# An antibody Fv against a bacterial CoA-binding domain protein

Target sequence: MTMNHTKRLDFKKIKTIAIVGLSDKPDRPSYKVGKYLLEKGFKIFPINPNIKEVFGLKSYPNLISINQLIDVVDIFRKSEFVEAIVDEAIKIGAKIIWMQEGVINENAATKARSAGLTVVMNMCMMKAHKKC

Starting Fv: VH: DVQLQESGPSLVKPSQTLSLTCSVTGDSISDLLGSWIRKFPGNRLEYMGFVRSAGKKNYNPSLKSRISITRDTSKNQYYLDLNSVTTEDTATYYCANLQDGYWGQGTLVTVSA VL: DIVLTQSPATLSVTPGNSVSLSCRASQSIYNGLHWYQQKSHESPRLLIKYATQLVSGIPSRFSGSGSGTDFTLSINSVETEDFGMYFCQQSDNLPYTFGGGTKLEIK

Predicted starting complex, target first:
């Protein structure tokens, strides 16, 4: 992990999280992390064009379709898809790009930082929250 | 501690443009979603539109040819322009952040000849 | 547009009794339903967001339930400051829409 960016984040300031690639299958990491964050009181916006809902929450086909302000875009997609997700995150005015474990895209990270977003890369948001 | 305050004329003549300002304190509007809502005589509330960061806007289709919502982040203000008003536009106008439930006190605008 | 139908239009209650207010959506809005109180000469005050989440600073006698199309605001042991108008508002689809309101008045 490059610089410990989690020490610069205050989870108390995070209210809304869009989870890109959130699965409705309980054995998937995105489902487990999404459920954890929902149970901890975060407002979750599932982003998965292949499902209608998860946790009783509407699933959105993309970030652009969300009308609310999003603090964190939490990414469970393959690294090659991250740059397009960052483009959308910038368009909706998100504050933080969070790439989950195994998700690494330096070009996307550079783009997000240049647009003023904070980037966390290759880290589980659930594990980071538990360390707080 | 976010506060919103509407200002502008209380009387507008038919066919003119209704222009209102929403002044915000306690947070930067670059971090907020700014909406305009109006309440007609008889207590009917109508969402008019919003503007938020990154320039995203939405207008109620019932108003889309007449409405403009803009913002100035350096003044921390939102603006409402409603063109070609009629007496049916008489209402109390609110600016609000619907996402977090912050509302201004409202300003009554009467449209009368 | 999503139509929100509130019932009853008027509810008369003696302080100390409990009441329930209904809001029904013309299509599923999942949990995208919010409840406001508006007293005379005041701006709307958010009570409940996303169907069930009590807003910080709102008394615990207020609660929300429901999902999909049928939603309820409950006030346990109504107090004199609770009289006024109550509106539901949906944020699932644009344009956002409000219900017609329920007037809560003293019996």
């Amino acid at each position: 992990m490059t610089m410990n960016h989690t020490k610069r984040l205050d989870f108390k300031k995070i209210k809304t999280i869009a989870i890109v690639g959130l699965s409705d299958k309980p054995d998937r990491p995105s489902y487990k992390v999404g459920k954890y964050l929902l149970e901890k009181g975060f407002k979750i916006f599932p982003i998965n064009p292949n499902i209608k809902e998860v946790f009783g929450l509407k699933s959105y086909p993309n970030l652009i379709s969300i009308n609310q302000l999003i603090d964190v875009v939490d990414i469970f997609r393959k690294s090659e898809f991250v740059e397009a997700i960052v483009d959308e995150a910038i368009k909706i005015g998100a504050k933080i790009i969070w790439m989950q474990e195994g998700v690494i895209n330096e070009n996307a990270a550079t783009k997000a930082r240049s647009a003023g977003l904070t980037v966390v890369m290759n880290m589980c948001m659930m594990k980071a929250h538990k360390k707080c | 501690d976010v506060q919103l305050q509407e200002s502008g004329p209380s009387l507008v003549k038919p066919s003119q443009t209704l222009s209102l300002t929403c002044s915000v304190t306690g947070d930067s509007i670059s971090d907020l979603l700014g909406s305009w809502i109006r309440k007609f005589p008889g207590n009917r509330l109508e969402y008019m539109g919003f503007v938020r960061s990154a320039g995203k806007k939405n207008y109620n289709p019932s108003l889309k040819s007449r409405i403009s919502i803009t913002r100035d982040t350096s003044k921390n203000q939102y603006y409402l322009d409603l063109n070609s008003v009629t007496t049916e536009d008489t209402a109390t106008y609110y600016c609000a952040n619907l996402q977090d439930g912050y509302w201004g006190q409202g300003t009554l605008v009467t449209v009368s000849a | 547009d999503i139509v929100l139908t509130q019932s009853p239009a008027t509810l008369s209650v003696t302080p100390g009794n409990s009441v329930s207010l209904s809001c029904r959506a013309s299509q599923s809005i999942y949990n995208g339903l919010h409840w406001y109180q508006q007293k005379s000469h005041e701006s709307p005050r958010l009570l409940i967001k996303y169907a069930t989440q009590l807003v910080s600073g709102i008394p615990s006698r207020f609660s929300g339930s429901g999902s999909g199309t049928d939603f309820t605001l409950s006030i346990n042991s109504v107090e004199t400051e609770d009289f006024g108008m109550y509106f539901c508002q949906q944020s699932d689809n644009l344009p956002y829409t409000f219900g017609g309101g329920t007037k809560l008045e003293i019996k």

The site on this CoA-binding domain protein centres on loop residues I66 to L69, flanked by K91 and I92 on the VH side and by K43, E53 and K58 on the VL side. Binder residues carry VH or VL and are numbered sequentially along each chain; unprefixed residues belong to the target. All structures and binding changes here are computed predictions, not observations. Each mutant is compared with the template, the best design so far.

## The third VL loop and its neighbours

The first mutant combines VL N93S and VL Y96D, whose original side chains brush K58 and the N67–Q68 pair, respectively. It is predicted to bind far less tightly than the template. No reliable pose emerges. Burying a charge in place of a ring may be costly, but the edits cannot be separated.

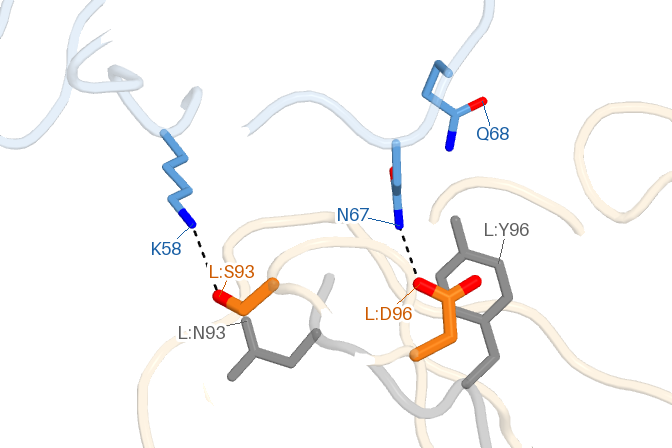
VL Y96D and VL N93S near K58, N67 and Q68, with old side chains gray, new ones orange and target residues blue. Dashes in these pictures mark polar contacts in a single prediction; the description keeps to bonds found in a majority of the models.

VH S53I replaces a serine that grazes L69, I92 and G93, while VL N93E alters the residue beside K58. With both introduced, modelled binding stays about level, and the template stands. The isoleucine packs against L69, but the glutamate finds no lasting partner. VH R52 loses L69 and VH K56 loses its bond to the I66 backbone, perhaps offsetting the gain.

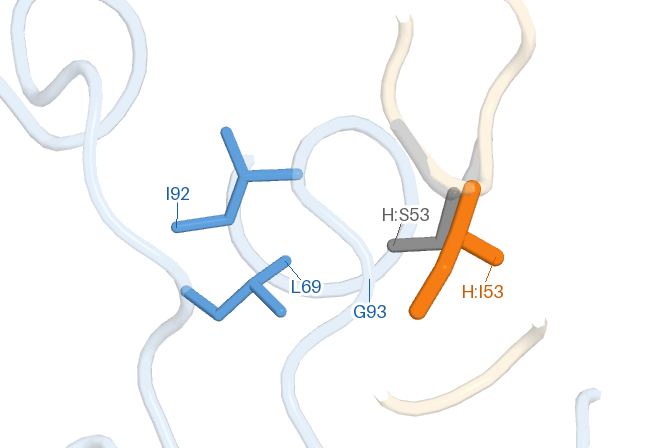
VH S53I beside L69, I92 and G93.

VL Y30F removes the hydroxyl from a ring lying against E53 and K58, and VL N93L makes the light contact with K58 nonpolar. Predicted engagement is greatly reduced. The complex cannot be placed with confidence, so contacts explain nothing and neither edit can be singled out.

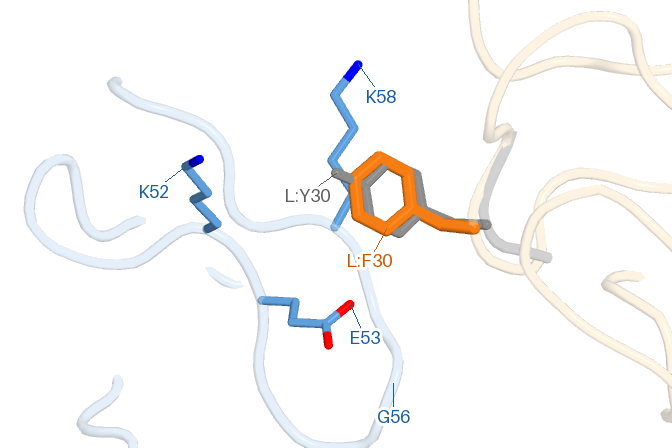
VL Y30F near K52, E53, G56 and K58.

VL G32E adds a side chain where there is no steady contact, and VL D92S removes a salt bridge to K58. Predicted binding moves upward, and this mutant becomes the template. VL E32 hydrogen-bonds to Y60, VL S92 bonds to K58 through its backbone, and VL Y50 gains a bond to Q68, although VH K56 loses its bond to I66. The new polar network plausibly outweighs an exposed salt bridge.

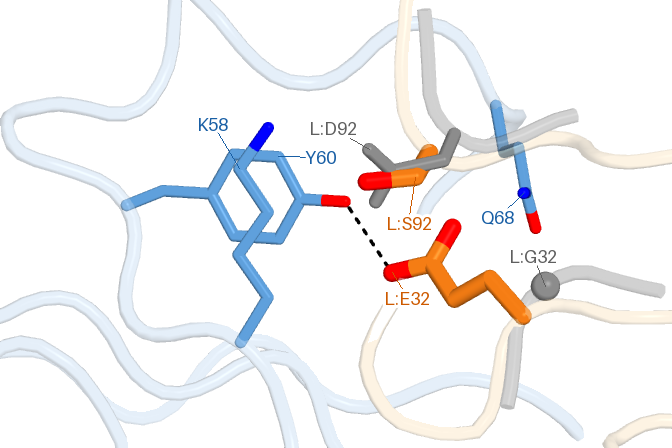
VL D92S and VL G32E with K58, Y60 and Q68.

## The central target loop and the VL flank

VH F50W enlarges a ring resting on N67, and VH D100T replaces an aspartate that only skims K15. Expected binding deteriorates sharply. No dependable pose is found; tryptophan may crowd N67, though the loss of the aspartate could equally matter.

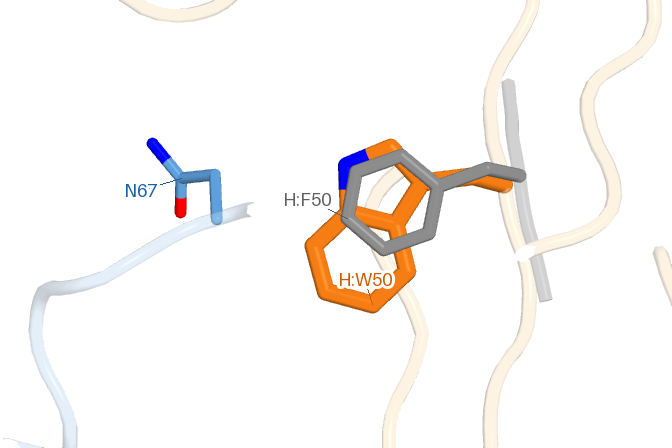
VH F50W beside N67.

VH D31N neutralises a residue on the fringe of L69 and K95. VH R52F accompanies it, replacing an arginine that bonds to the I66 and Q68 backbone and leans on I92. Binding is predicted to strengthen, and both edits enter the template. VH N31 remains peripheral, while VH F52 covers N67, Q68, L69 and I92. VH A54 now packs on K91, and VH K56 recovers its bond to I66. A ring may suit this partly nonpolar patch while the nearby lysine satisfies the backbone.

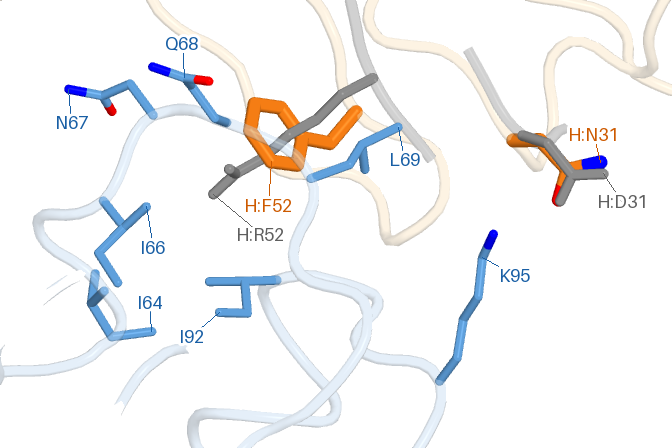
VH R52F and VH D31N near I66, N67, Q68, L69, I92 and K95.

VL Y30R, made alone, exchanges the ring against E53 and K58 for a flexible cation. The variant is predicted to bind far more weakly. It has no confident placement. Arginine could in principle pair with E53, but repulsion from K58 and loss of the flat ring probably dominate.

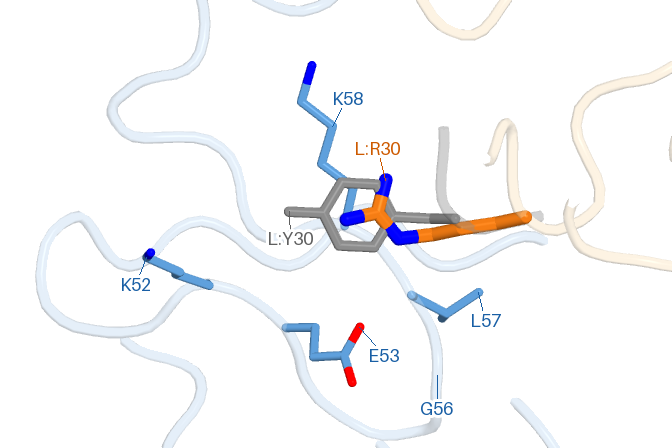
VL Y30R among K52, E53, G56, L57 and K58.

VH L33V shortens a side chain in light contact with N67, Q68 and L69. Computed binding remains steady, so the leucine stays. Valine packs against L69, while VL Y96 loses a bond to the N67 backbone. Either aliphatic residue seems adequate here.

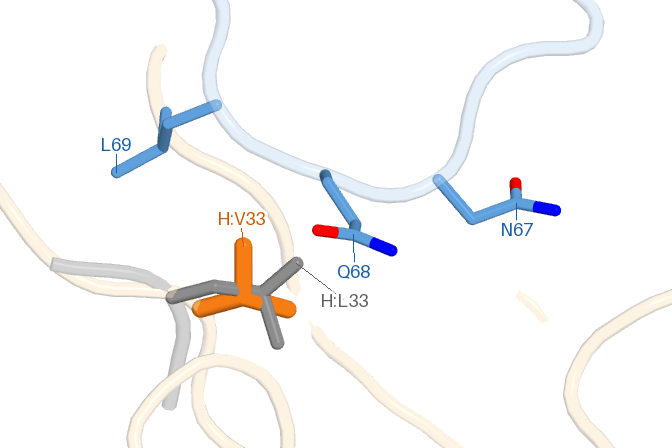
VH L33V facing N67, Q68 and L69.

VL Y30G strips away the ring on E53 and K58, and VL Y96F removes the hydroxyl from a tyrosine bonded to the N67 backbone. Modelled engagement falls far below the template's. The glycine merely grazes G56, and the phenylalanine rests on N67. VL N31 gains a bond to K43, but VH F52 loses Q68 and VH K56 loses N67. The missing VL Y30 ring is a likely cause, given the arginine result.

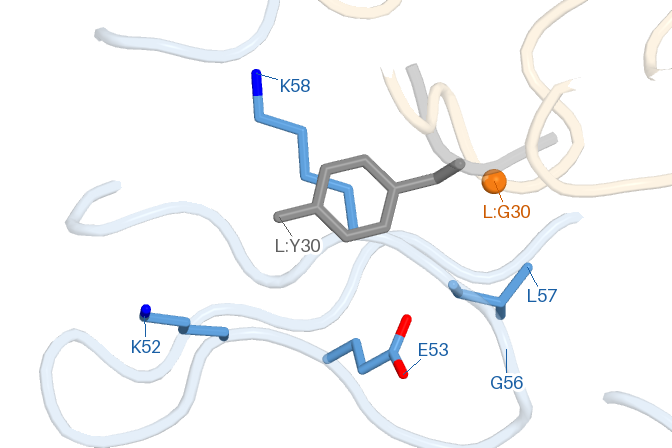
VL Y30G near K52, E53, G56, L57 and K58.

VH F52I replaces the ring spanning N67 to L69 and I92, while VL E32H replaces the hydrogen-bond partner of Y60. Predicted binding drops steeply. Without a trustworthy pose, the loss cannot be assigned to either side of the interface.

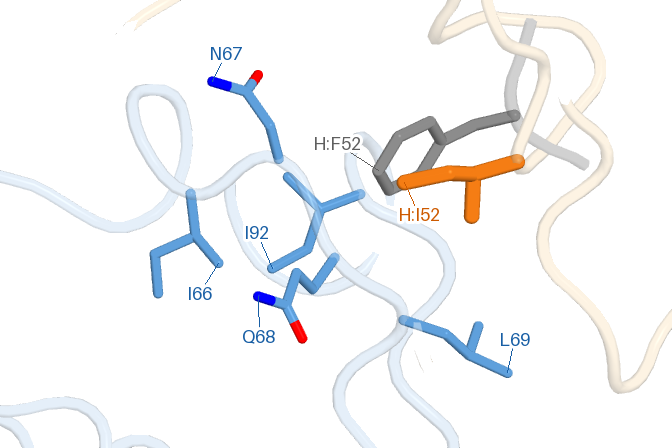
VH F52I near I66, N67, Q68, L69 and I92.

## The K43 strand and the K91–I92 helix

VL Y50W alone enlarges a ring that lies on K43 and hydrogen-bonds to Q68. Expected binding improves, and the tryptophan is carried forward. It keeps K43 and extends to F45, suggesting that broader aromatic packing on this strand is worth more than the tyrosine's hydrogen bond.

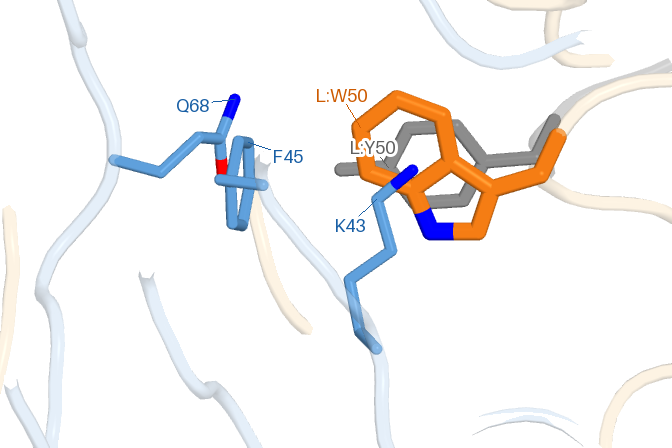
VL Y50W with K43, F45 and Q68.

VH F52S removes the ring over N67 to L69 and I92, and VL L94N makes a residue packed on N67 polar. Binding is predicted to be neither stronger nor weaker, and the template is kept. Both new residues make only faint contact, and VH K56 loses its bond to N67. However, VH L33 now packs on Q68, VH K56 on K91 and VL Y96 on N67. Neighbours apparently compensate, so the VH F52 ring is not indispensable.

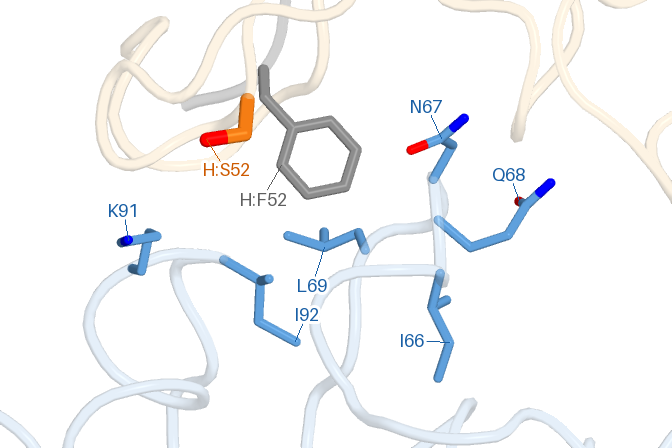
VH F52S near I66, N67, Q68, L69, K91 and I92.

VH G55V adds bulk at a position with no steady contact, and VH K56R replaces a lysine bonded to N67 and the I64 and I66 backbone. The pair is predicted to bind more tightly and becomes the template. VH V55 packs on K91, while VH R56 bonds to the I66 and I92 backbone and lies against I92. VH F52 gives up N67, Q68 and I92 but reaches G93, and VH L33 picks up Q68. Together the edits seem to tie the loop to the helix.

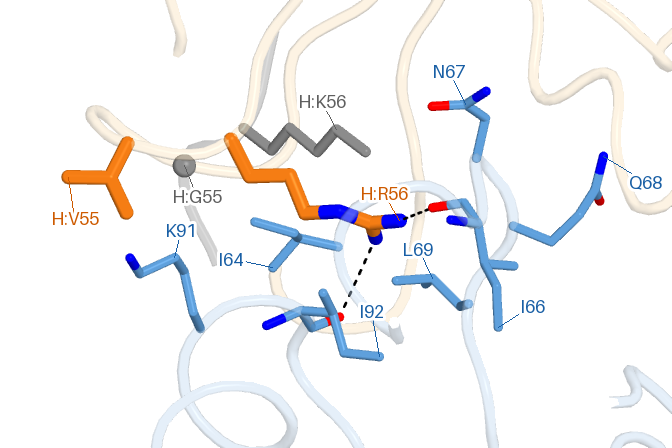
VH K56R and VH G55V near I64, I66, N67, K91 and I92.

## Around N67 and K58

VL Y96F, now alone, alters a tyrosine that packs on N67 and bonds to its backbone and to Q68. Modelled binding is essentially unchanged, so tyrosine stays. The ring keeps N67, though VL E32 slips off K58. The hydroxyl appears dispensable, which points further to VL Y30G as the cause of the earlier loss.

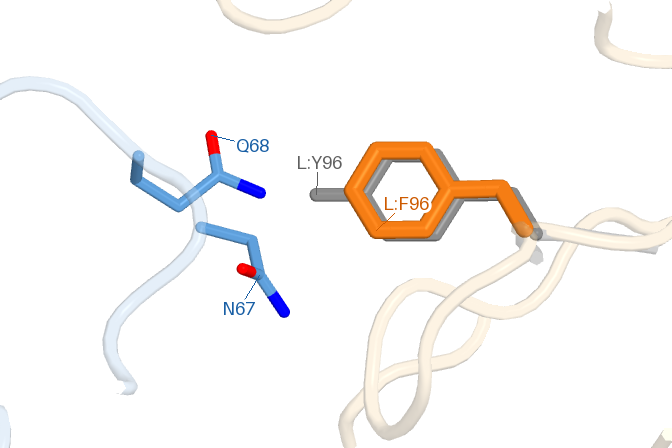
VL Y96F beside N67 and Q68.

VH F50Y adds a hydroxyl to a ring now barely reaching N67, and VL E32L replaces the glutamate that lies on K58 and bonds to Y60. Predicted engagement is reduced. VH Y50 packs on and bonds to N67, and VL Q53 gains a bond to K43. The leucine keeps K58 but cannot bond to Y60, and VL S92 loses a bond to K58. Disrupting this polar network may outweigh the gains.

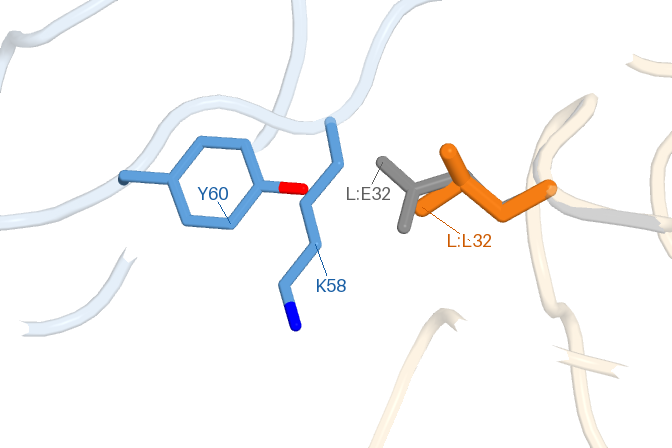
VL E32L beside K58 and Y60.

VH N31H changes a residue at the edge of L69, and VL Y30F again removes the hydroxyl from the ring on E53 and K58. Computed binding moves neither up nor down, leaving the template in place. The histidine stays peripheral and the phenylalanine keeps both partners. The earlier loss with VL Y30F therefore probably reflects VL N93L or the different background.

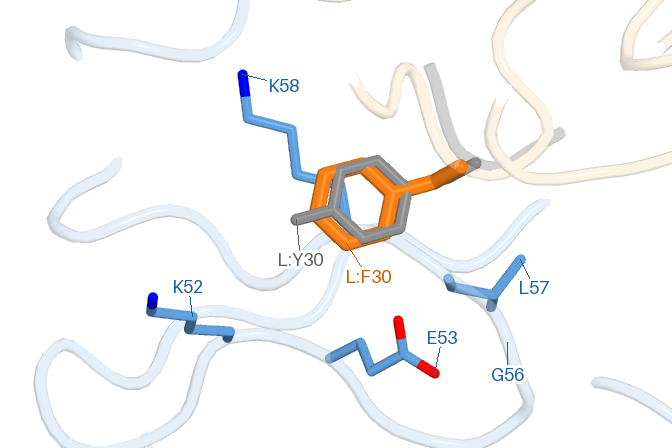
VL Y30F with K52, E53, G56, L57 and K58.

## What the target asks of a binder

The best design carries VH D31N, R52F, G55V and K56R with VL G32E, Y50W and D92S. Its interface is confidently modelled, and it is predicted to bind far better than the starting Fv.

Final Fv: VH: DVQLQESGPSLVKPSQTLSLTCSVTGDSISNLLGSWIRKFPGNRLEYMGFVFSAVRKNYNPSLKSRISITRDTSKNQYYLDLNSVTTEDTATYYCANLQDGYWGQGTLVTVSA VL: DIVLTQSPATLSVTPGNSVSLSCRASQSIYNELHWYQQKSHESPRLLIKWATQLVSGIPSRFSGSGSGTDFTLSINSVETEDFGMYFCQQSSNLPYTFGGGTKLEIK

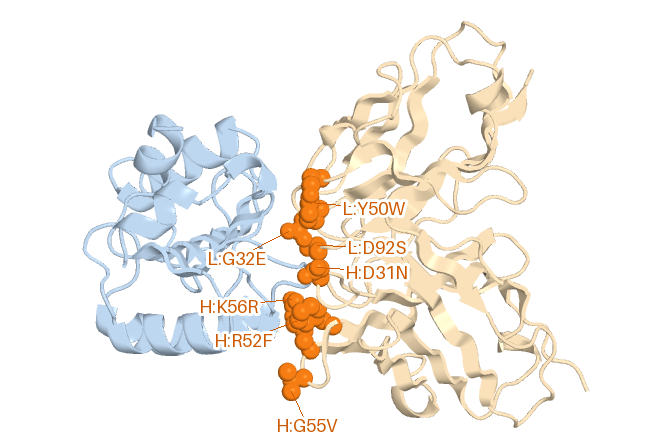
The final complex, with the target pale blue, the binder pale orange and side chains that differ from the start as orange spheres.

On the VL side, the predictions favor aromatic rings: tyrosine or phenylalanine at VL 30 against E53 and K58, tryptophan at VL 50 over K43 and F45, and tyrosine or phenylalanine at VL 96 on N67. They also favor glutamate at VL 32 with serine at VL 92, engaging Y60 and K58.

On the VH side, they favor an aliphatic residue at VH 33 on L69, and valine at VH 55 with arginine at VH 56, covering K91 and I92 and bonding to the target backbone. Phenylalanine at VH 52 fits, although serine can be tolerated. VH Q99 contacts Q68 and L69 in both the starting and final designs but is untested.

The clearest thing to avoid is losing the ring at VL 30. Histidine or leucine at VL 32, serine or leucine at VL 93, aspartate at VL 96, tryptophan or tyrosine at VH 50, isoleucine at VH 52 and threonine at VH 100 all appear in mutants with weaker predicted binding, but only in pairs, so their individual costs remain uncertain.